Interviewer: The target is a bacterial PP2C-type Ser/Thr phosphatase of the Stp1/IreP family: MRAVAAGLTDVGLQRDHNEDSFAILQDHELYIVADGMGGHRAGDVASKLATEAIVDFFRATAAEDFTWPFHFDSRMSEEENRLLTGIKIANRQIVERSSRSRECHGMGTTVVGALFSGRKGKMYIGHVGDSRAYRVRGGEIRQMTRDHSLVNDYLLAMPELTEEQKSELPKNVITRALGMQEHVSVDLQGDDATIGDCYVLCSDGLSGMIEDSEILDIVSKSPSIEEACRKLIALANEHGGEDNITAVLVRIEEEPSPGGTQKVSLSDTLPTTLTASTRQGDTKPDDAHADTPPAGEAKPKS

The starting minibinder is: DDDEGEKFTYMIKGADLPEPEKLVKRLKRMIPNVQTALAATPKSDKEMRRYIRRAIRLMKKIVSDLEAEIARLKAQ

Predicted structure:
């Protein structure tokens, strides 16, 4: 199995600045969405720090000579430990930047990260906040993440609200974010993937504007994940575009037969960088950076 | 008991918080509803009651914090 992805972000119709960030690190099968908050400009700093810190951590820990500086929990998989540690590093960097710069004081971000293991056939999901991961499988959609939000807490206490009553709830209060405190509680899970699955990572600018059934319909009927991204953004804007809108779609595919050179050529036919916001250092061709000696194995093959 | 001693963190999303009085008003409407839900929750369901009490305390903290901010801004 392998994963291929496409991502798109849009400022929406009501905002003058985009404080969302996303990353597609295809050679690691790592996918991230972050929704920044804390002021006109500080949220952009926070969300970019989150995506960059996690990407940088994954690149650094791929090196053979990397020294692991954090706790390793032997009760979790290597993938879960990497994702958890990357998110905790991101939290620390945002806390540090916030304390160092008055303009960034009080900034924070959500994060939802997905790490695919083609060898294990598993998608690992880690999140903090109310950015979401969904799975679309066989005509069904499932929200994989639980929102860390006041609304979610209220609805659990008040399960019988009408849709009109639900629409009146304040949706902008979250109960966990990166950058708030030195320590952050991260929700982690694994999912056994099936060929044909599509995982949808998004900020609340998507999920707040369109229904789960509409996400399912667009993902199921679109001829490509790139077109699905465009349609999701367009529908969220049609419904009001009240917030920044970000989606990263991840399709699980059968790996091509091993008889050929199959680097990421299929992922190259699916544009993973649809906007400038995808330029966080993960768009480079793999073969252009072969400065490792022949004895150093940089090729992810298995 | 132990729930009342816990520290809360939260963030309010949005580029600006231009109308903190609106959020205060909404939270003040929500709190009595959750208090009624607590009273209606069987005492044997301790996990749900703890969850509900925690939600009430968080909303009250947000209201207190926002009212202090509103007062500070009015004093300028």

All structures and outcomes here are computed predictions, untested by experiment.

The first step swaps binder tyrosine 10 to isoleucine. The tyrosine rests on target Val173. What happens?

Designer: It ranks far worse, and the model cannot place the binder reliably. The ring may help seat its loop.

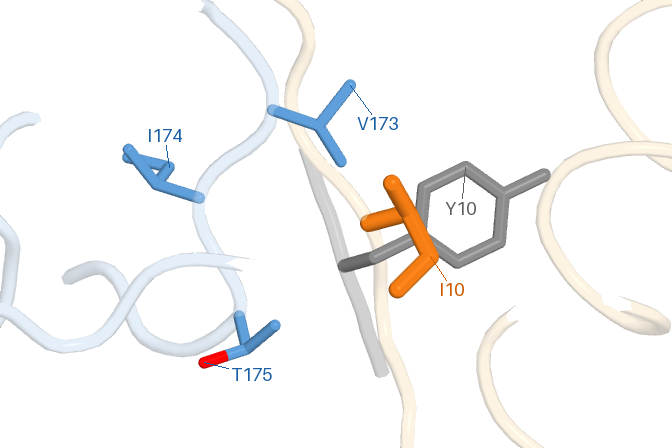
Tyrosine 10 (gray, old) to isoleucine (orange, new), with target Val173, Ile174 and Thr175 (blue). Dashes in these pictures mark polar contacts in a single prediction; some don't hold up in repeat predictions, and the text doesn't count them.

Interviewer: In binder helix 2, Tyr51 hydrogen-bonds to target Asp153 and touches Leu156. What about tyrosine 51 to isoleucine?

Designer: That ranks better and becomes the parent for further swaps. Isoleucine gives up the hydrogen bonds and lies against target Leu156 and Ala157, a nonpolar patch that probably suits it.

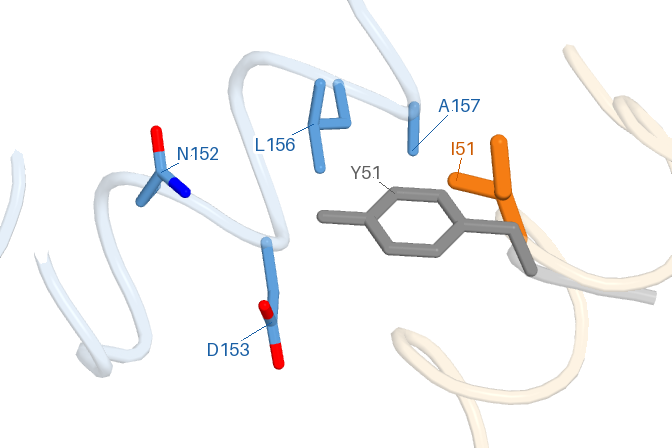
Tyrosine 51 to isoleucine, with target Asp153, Leu156 and Ala157.

Interviewer: And leucine 27 to tryptophan, in helix 1? The leucine grazes target Leu150 and Pro170.

Designer: It is predicted to diminish binding sharply. Tryptophan presses on both, but binder Met30 loses target Leu169 and Pro170, suggesting that the ring crowds its neighbour.

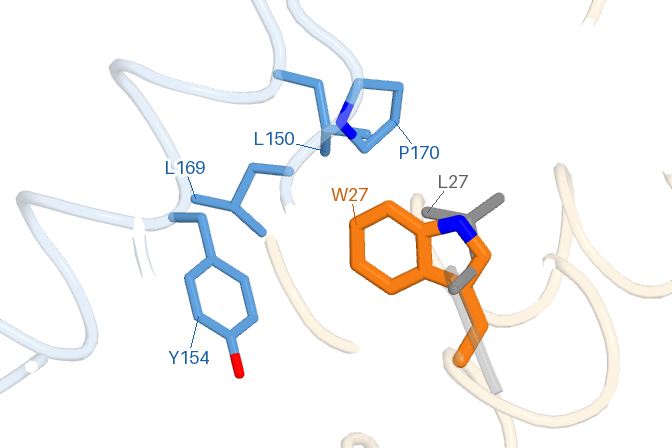
Leucine 27 to tryptophan, with target Leu150 and Pro170.

Interviewer: Next come tyrosine 10 to asparagine, beside target Val173, and proline 18 to glycine, at a helix 1 position without steady target contact.

Designer: Together they rank far worse, with no dependable bound arrangement. Losing the ring again is a plausible cause, though glycine could also loosen the helix.

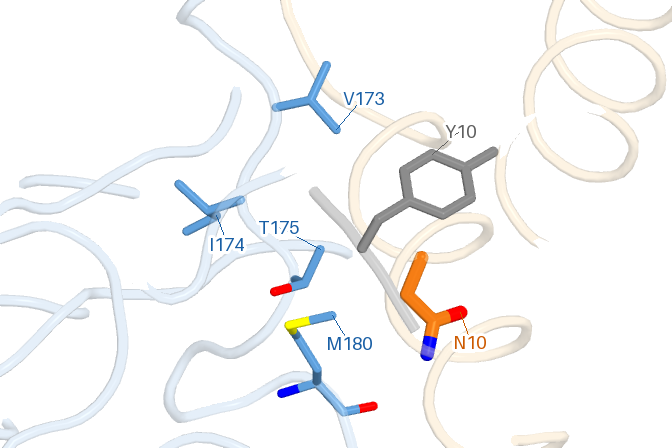
Tyrosine 10 to asparagine, overlaid on the parent's pose, with target Val173 and Ile174.

Interviewer: What about glycine 14 to tyrosine with isoleucine 62 to leucine? The loop glycine brushes target Arg15, and the helix 2 isoleucine brushes target Leu150 and Val173.

Designer: By the model, that is far less likely to bind. Tyrosine reaches target Arg15 and Asn172 and hydrogen-bonds to Asp243, while leucine meets target Val173. These added contacts don't explain the drop.

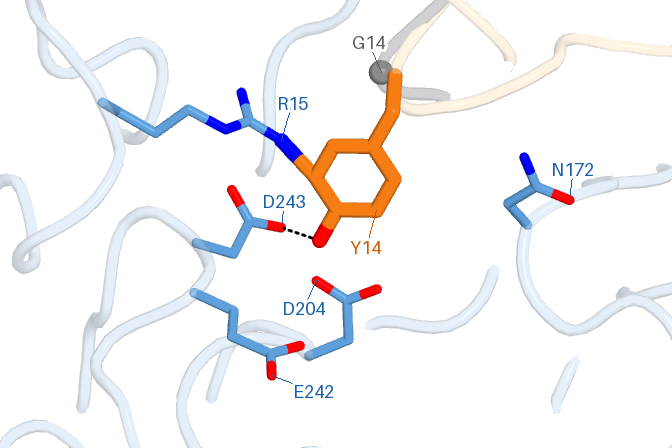
Glycine 14 to tyrosine, with target Arg15, Asn172 and Asp243.

Interviewer: How does isoleucine 51 to histidine fare, against target Leu156 and Ala157?

Designer: It ranks about level, so isoleucine stays. Histidine keeps target Leu156 and hydrogen-bonds to the Asp153 backbone. Tyrosine made similar contacts, so smaller size may matter more than being nonpolar.

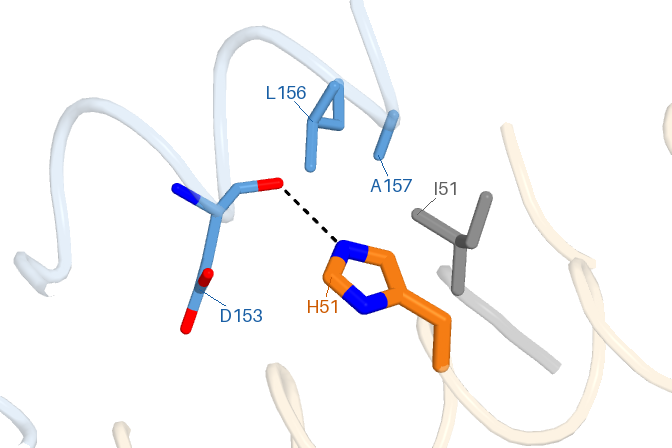
Isoleucine 51 to histidine, with target Asp153, Leu156 and Ala157.

Interviewer: In the binder loop, Ile12 lightly touches target Asn172 and Val173. What does isoleucine 12 to asparagine do?

Designer: Predicted binding diminishes greatly. Asparagine retains only a faint contact with target Asn172. The hydrophobic side chain may have supported the loop's shape.

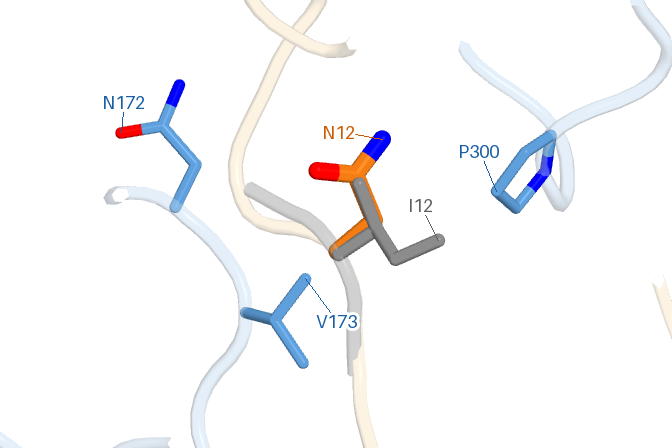
Isoleucine 12 to asparagine, with target Asn172 and Val173.

Interviewer: In that loop, Thr9 touches target Met180 and Gln181. Binder Lys13 forms salt bridges with target Asp35, Asp130 and Asp204 and lies along Met37, Asn172 and Ile174. What of threonine 9 to glutamate plus lysine 13 to tryptophan?

Designer: The ranking hardly moves, and the parent stays. Tryptophan loses the salt bridges but keeps the packing and the backbone bonds to target Asn172. Glutamate hydrogen-bonds to target Gln181. Either the bridges are dispensable or the new residues compensate.

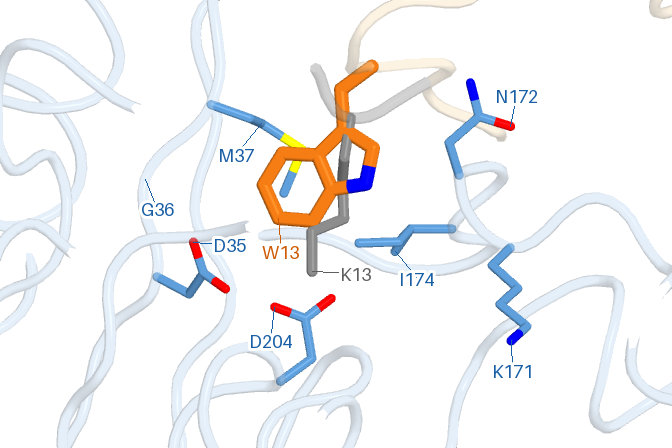
Lysine 13 to tryptophan, with target Asp35, Met37, Asn172 and Ile174.

Interviewer: Now take isoleucine 51 to tyrosine, at target Leu156 and Ala157, with isoleucine 62 to histidine, at the fringe of target Leu150 and Val173.

Designer: The pair ranks far worse and has no trustworthy placement. The starting design docked with Tyr51, which implicates His62, perhaps too polar for its surroundings.

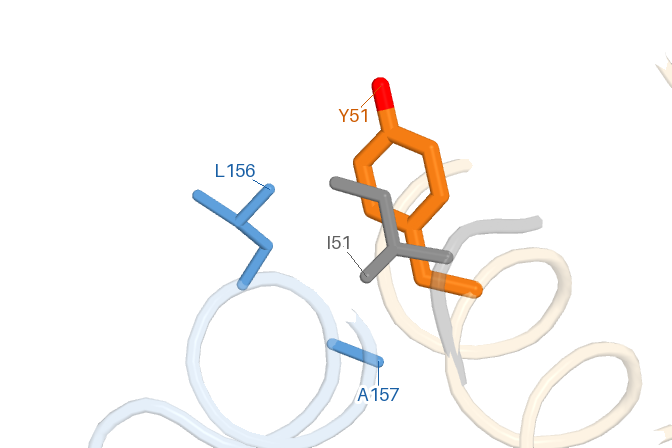
Isoleucine 51 to tyrosine, with target Leu156 and Ala157.

Interviewer: What about arginine 26 to glutamine and alanine 55 to leucine? The helix 1 arginine leans on target Pro170, and the helix 2 alanine scarcely reaches target Asp153 and Ala157.

Designer: This step is predicted to boost binding, and both swaps enter the parent. Glutamine keeps target Pro170 and hydrogen-bonds to the Glu168 backbone, while leucine covers target Asp153 and Tyr154. The new bond, the fuller packing or both could be responsible.

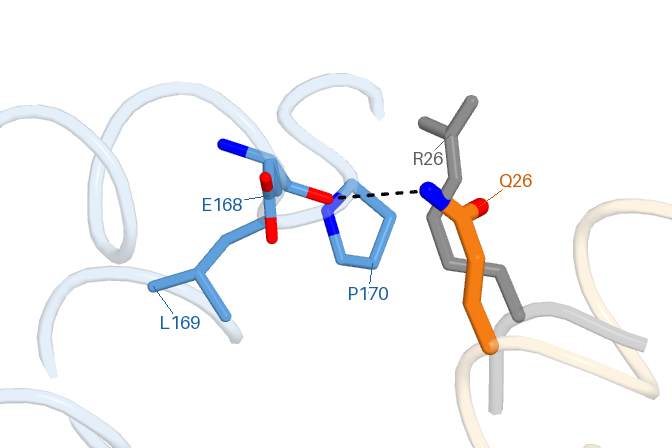
Arginine 26 to glutamine, with target Glu168, Leu169 and Pro170.

Interviewer: Binder Thr9 now also hydrogen-bonds to the backbone of target Thr175, while Glu19 in helix 1 has no steady target partner. And threonine 9 to aspartate with glutamate 19 to glycine?

Designer: By the model, it is about as likely to bind, so neither is kept. Aspartate stays against target Met180 and bonds to Gln181 instead of Thr175, possibly an even trade.

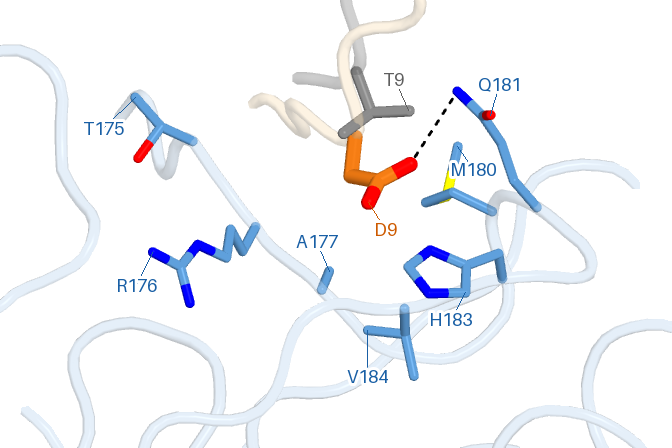
Threonine 9 to aspartate, with target Thr175, Met180 and Gln181.

Interviewer: Consider methionine 30 to isoleucine and methionine 59 to tyrosine. The first sits among target Tyr154, Leu169 and Pro170, and the second, in helix 2, meets target Leu150.

Designer: That ranks far worse. Isoleucine keeps the same partners and tyrosine adds target Tyr154, whose hydrogen bond with binder Asn33 disappears. Stiffer side chains may fit less well, but neither swap is isolated.

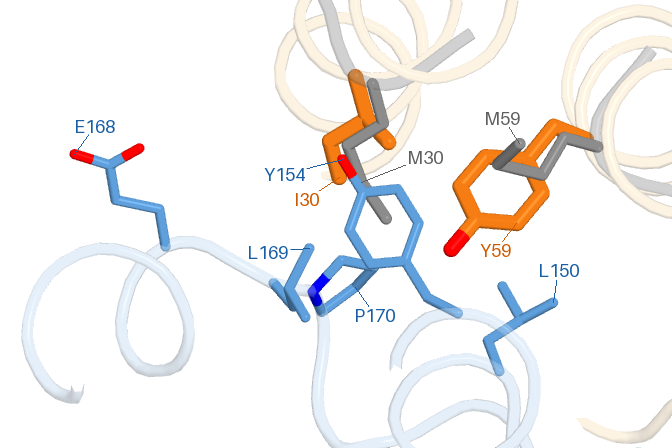
Methionine 30 to isoleucine and methionine 59 to tyrosine, with target Leu150, Tyr154 and Pro170.

Interviewer: And proline 20 to methionine with isoleucine 52 to glutamine? The helix 1 proline has no lasting target contact, and the helix 2 isoleucine skims target Ala157.

Designer: The model finds this more likely to bind, making it the parent. Glutamine rests on target Ala157 and hydrogen-bonds to its backbone, and binder Val34 and Ala37 gain target Met158. That may secure this edge, although Met20, still without a target partner, could help through the fold.

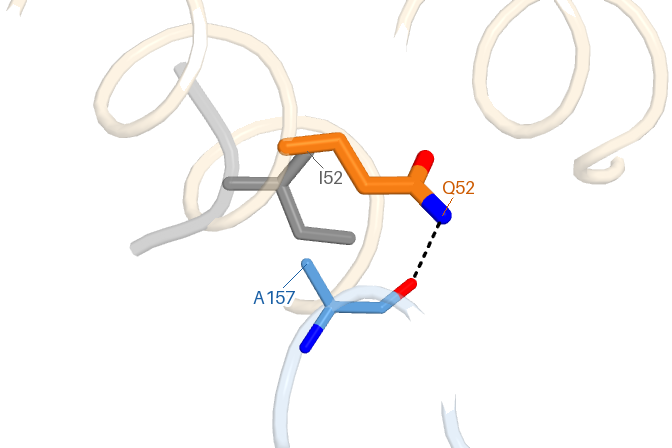
Isoleucine 52 to glutamine, with target Ala157.

Interviewer: In helix 1, binder Leu23 covers target Pro170 and Val173, and Met30 covers target Tyr154, Leu169 and Pro170. What follows from leucine 23 to arginine plus methionine 30 to tryptophan?

Designer: A far worse ranking. Arginine hydrogen-bonds to target Asn172 but leaves Val173, and tryptophan trades target Pro170 for Glu168. Charge, bulk or both probably disturb this hydrophobic patch.

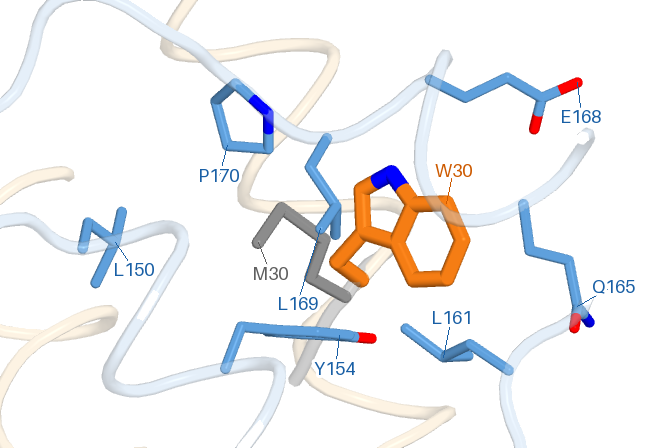
Methionine 30 to tryptophan, with target Tyr154, Glu168, Leu169 and Pro170.

Interviewer: What about lysine 13 to asparagine, at the target's aspartate cluster, with leucine 58 to isoleucine? That helix 2 leucine grazes target Leu150, Asp153 and Thr175.

Designer: The pair is predicted to diminish binding. Asparagine keeps the backbone bonds but loses the salt bridges and the packing on target Met37 and Ile174, while Ile58 remains peripheral. Tryptophan preserved that packing, so asparagine may be too short.

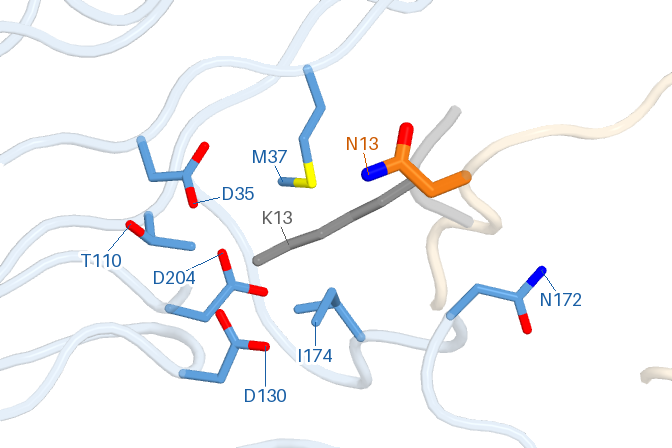
Lysine 13 to asparagine, with target Asp35, Met37, Asp130, Ile174 and Asp204.

Interviewer: At the same cluster, how about lysine 13 to arginine, with methionine 59 to isoleucine? The methionine now only brushes target Leu150 and Tyr154.

Designer: Predicted binding is essentially unchanged, and the parent stands. Arginine keeps the salt bridges and target Met37 and Ile174, presumably because it is also long and positive. Isoleucine just reaches target Leu150.

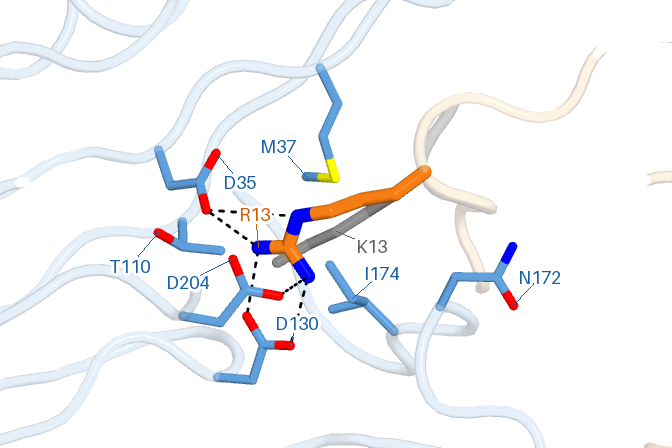
Lysine 13 to arginine, with target Asp35, Asp130 and Asp204.

Interviewer: And threonine 9 to tryptophan with leucine 55 to lysine? The threonine contacts target Thr175, Met180 and Gln181, and the leucine contacts target Asp153 and Tyr154.

Designer: It ranks far worse. Tryptophan loses the bond to target Thr175, and lysine gains a salt bridge with target Asp153 but leaves Tyr154. Aspartate also gave up that bond with little overall effect, so tryptophan's bulk or the lost leucine packing seems the likelier cause.

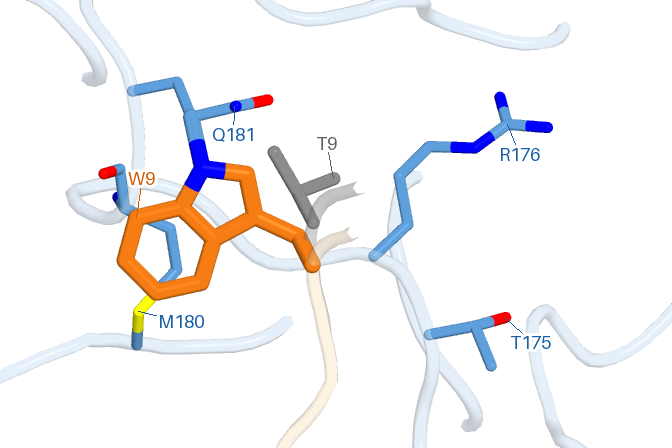
Threonine 9 to tryptophan, with target Thr175, Met180 and Gln181.

Interviewer: Which design ranks best overall?

Designer: The one carrying proline 20 to methionine, arginine 26 to glutamine, tyrosine 51 to isoleucine, isoleucine 52 to glutamine and alanine 55 to leucine. It ranks far better than the start, with a confidently predicted interface.

Its sequence is: DDDEGEKFTYMIKGADLPEMEKLVKQLKRMIPNVQTALAATPKSDKEMRRIQRRLIRLMKKIVSDLEAEIARLKAQ

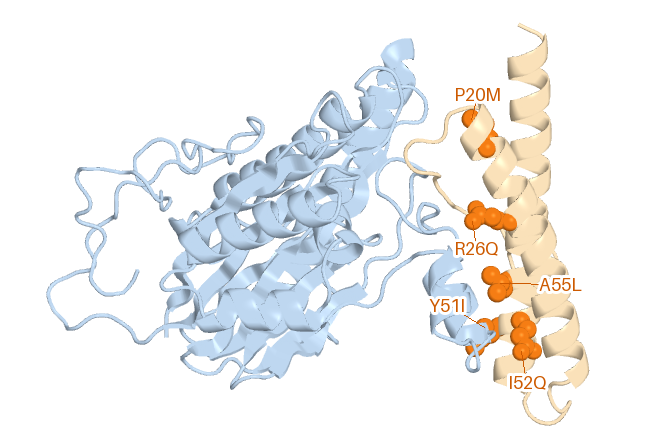
The final complex, with the target pale blue, the binder pale orange and the changed side chains as orange spheres.

Interviewer: What does this target want from a binder?

Designer: The predictions favor a binder loop whose backbone bonds to target Asn172 and Ile174. It carries aromatic Tyr10, hydrophobic Met11 and Ile12, and a side chain at 13 long enough to reach target Met37 and Ile174. Lysine or arginine there also pairs with the target's aspartates.

On the binder's helices, they favor medium-sized hydrophobic residues at 23, 30 and 55, spanning target Val173, Pro170 and Tyr154, and isoleucine or histidine over tyrosine at 51. Glutamines at 26 and 52 bond to the target's backbone, though each arrives with another swap.

They argue against removing the ring at binder position 10, making 12 polar or putting tryptophan at 27. Paired swaps also caution, less certainly, against bulk at 9, 14 or 30, positive charge at 23 or 55, and histidine at 62.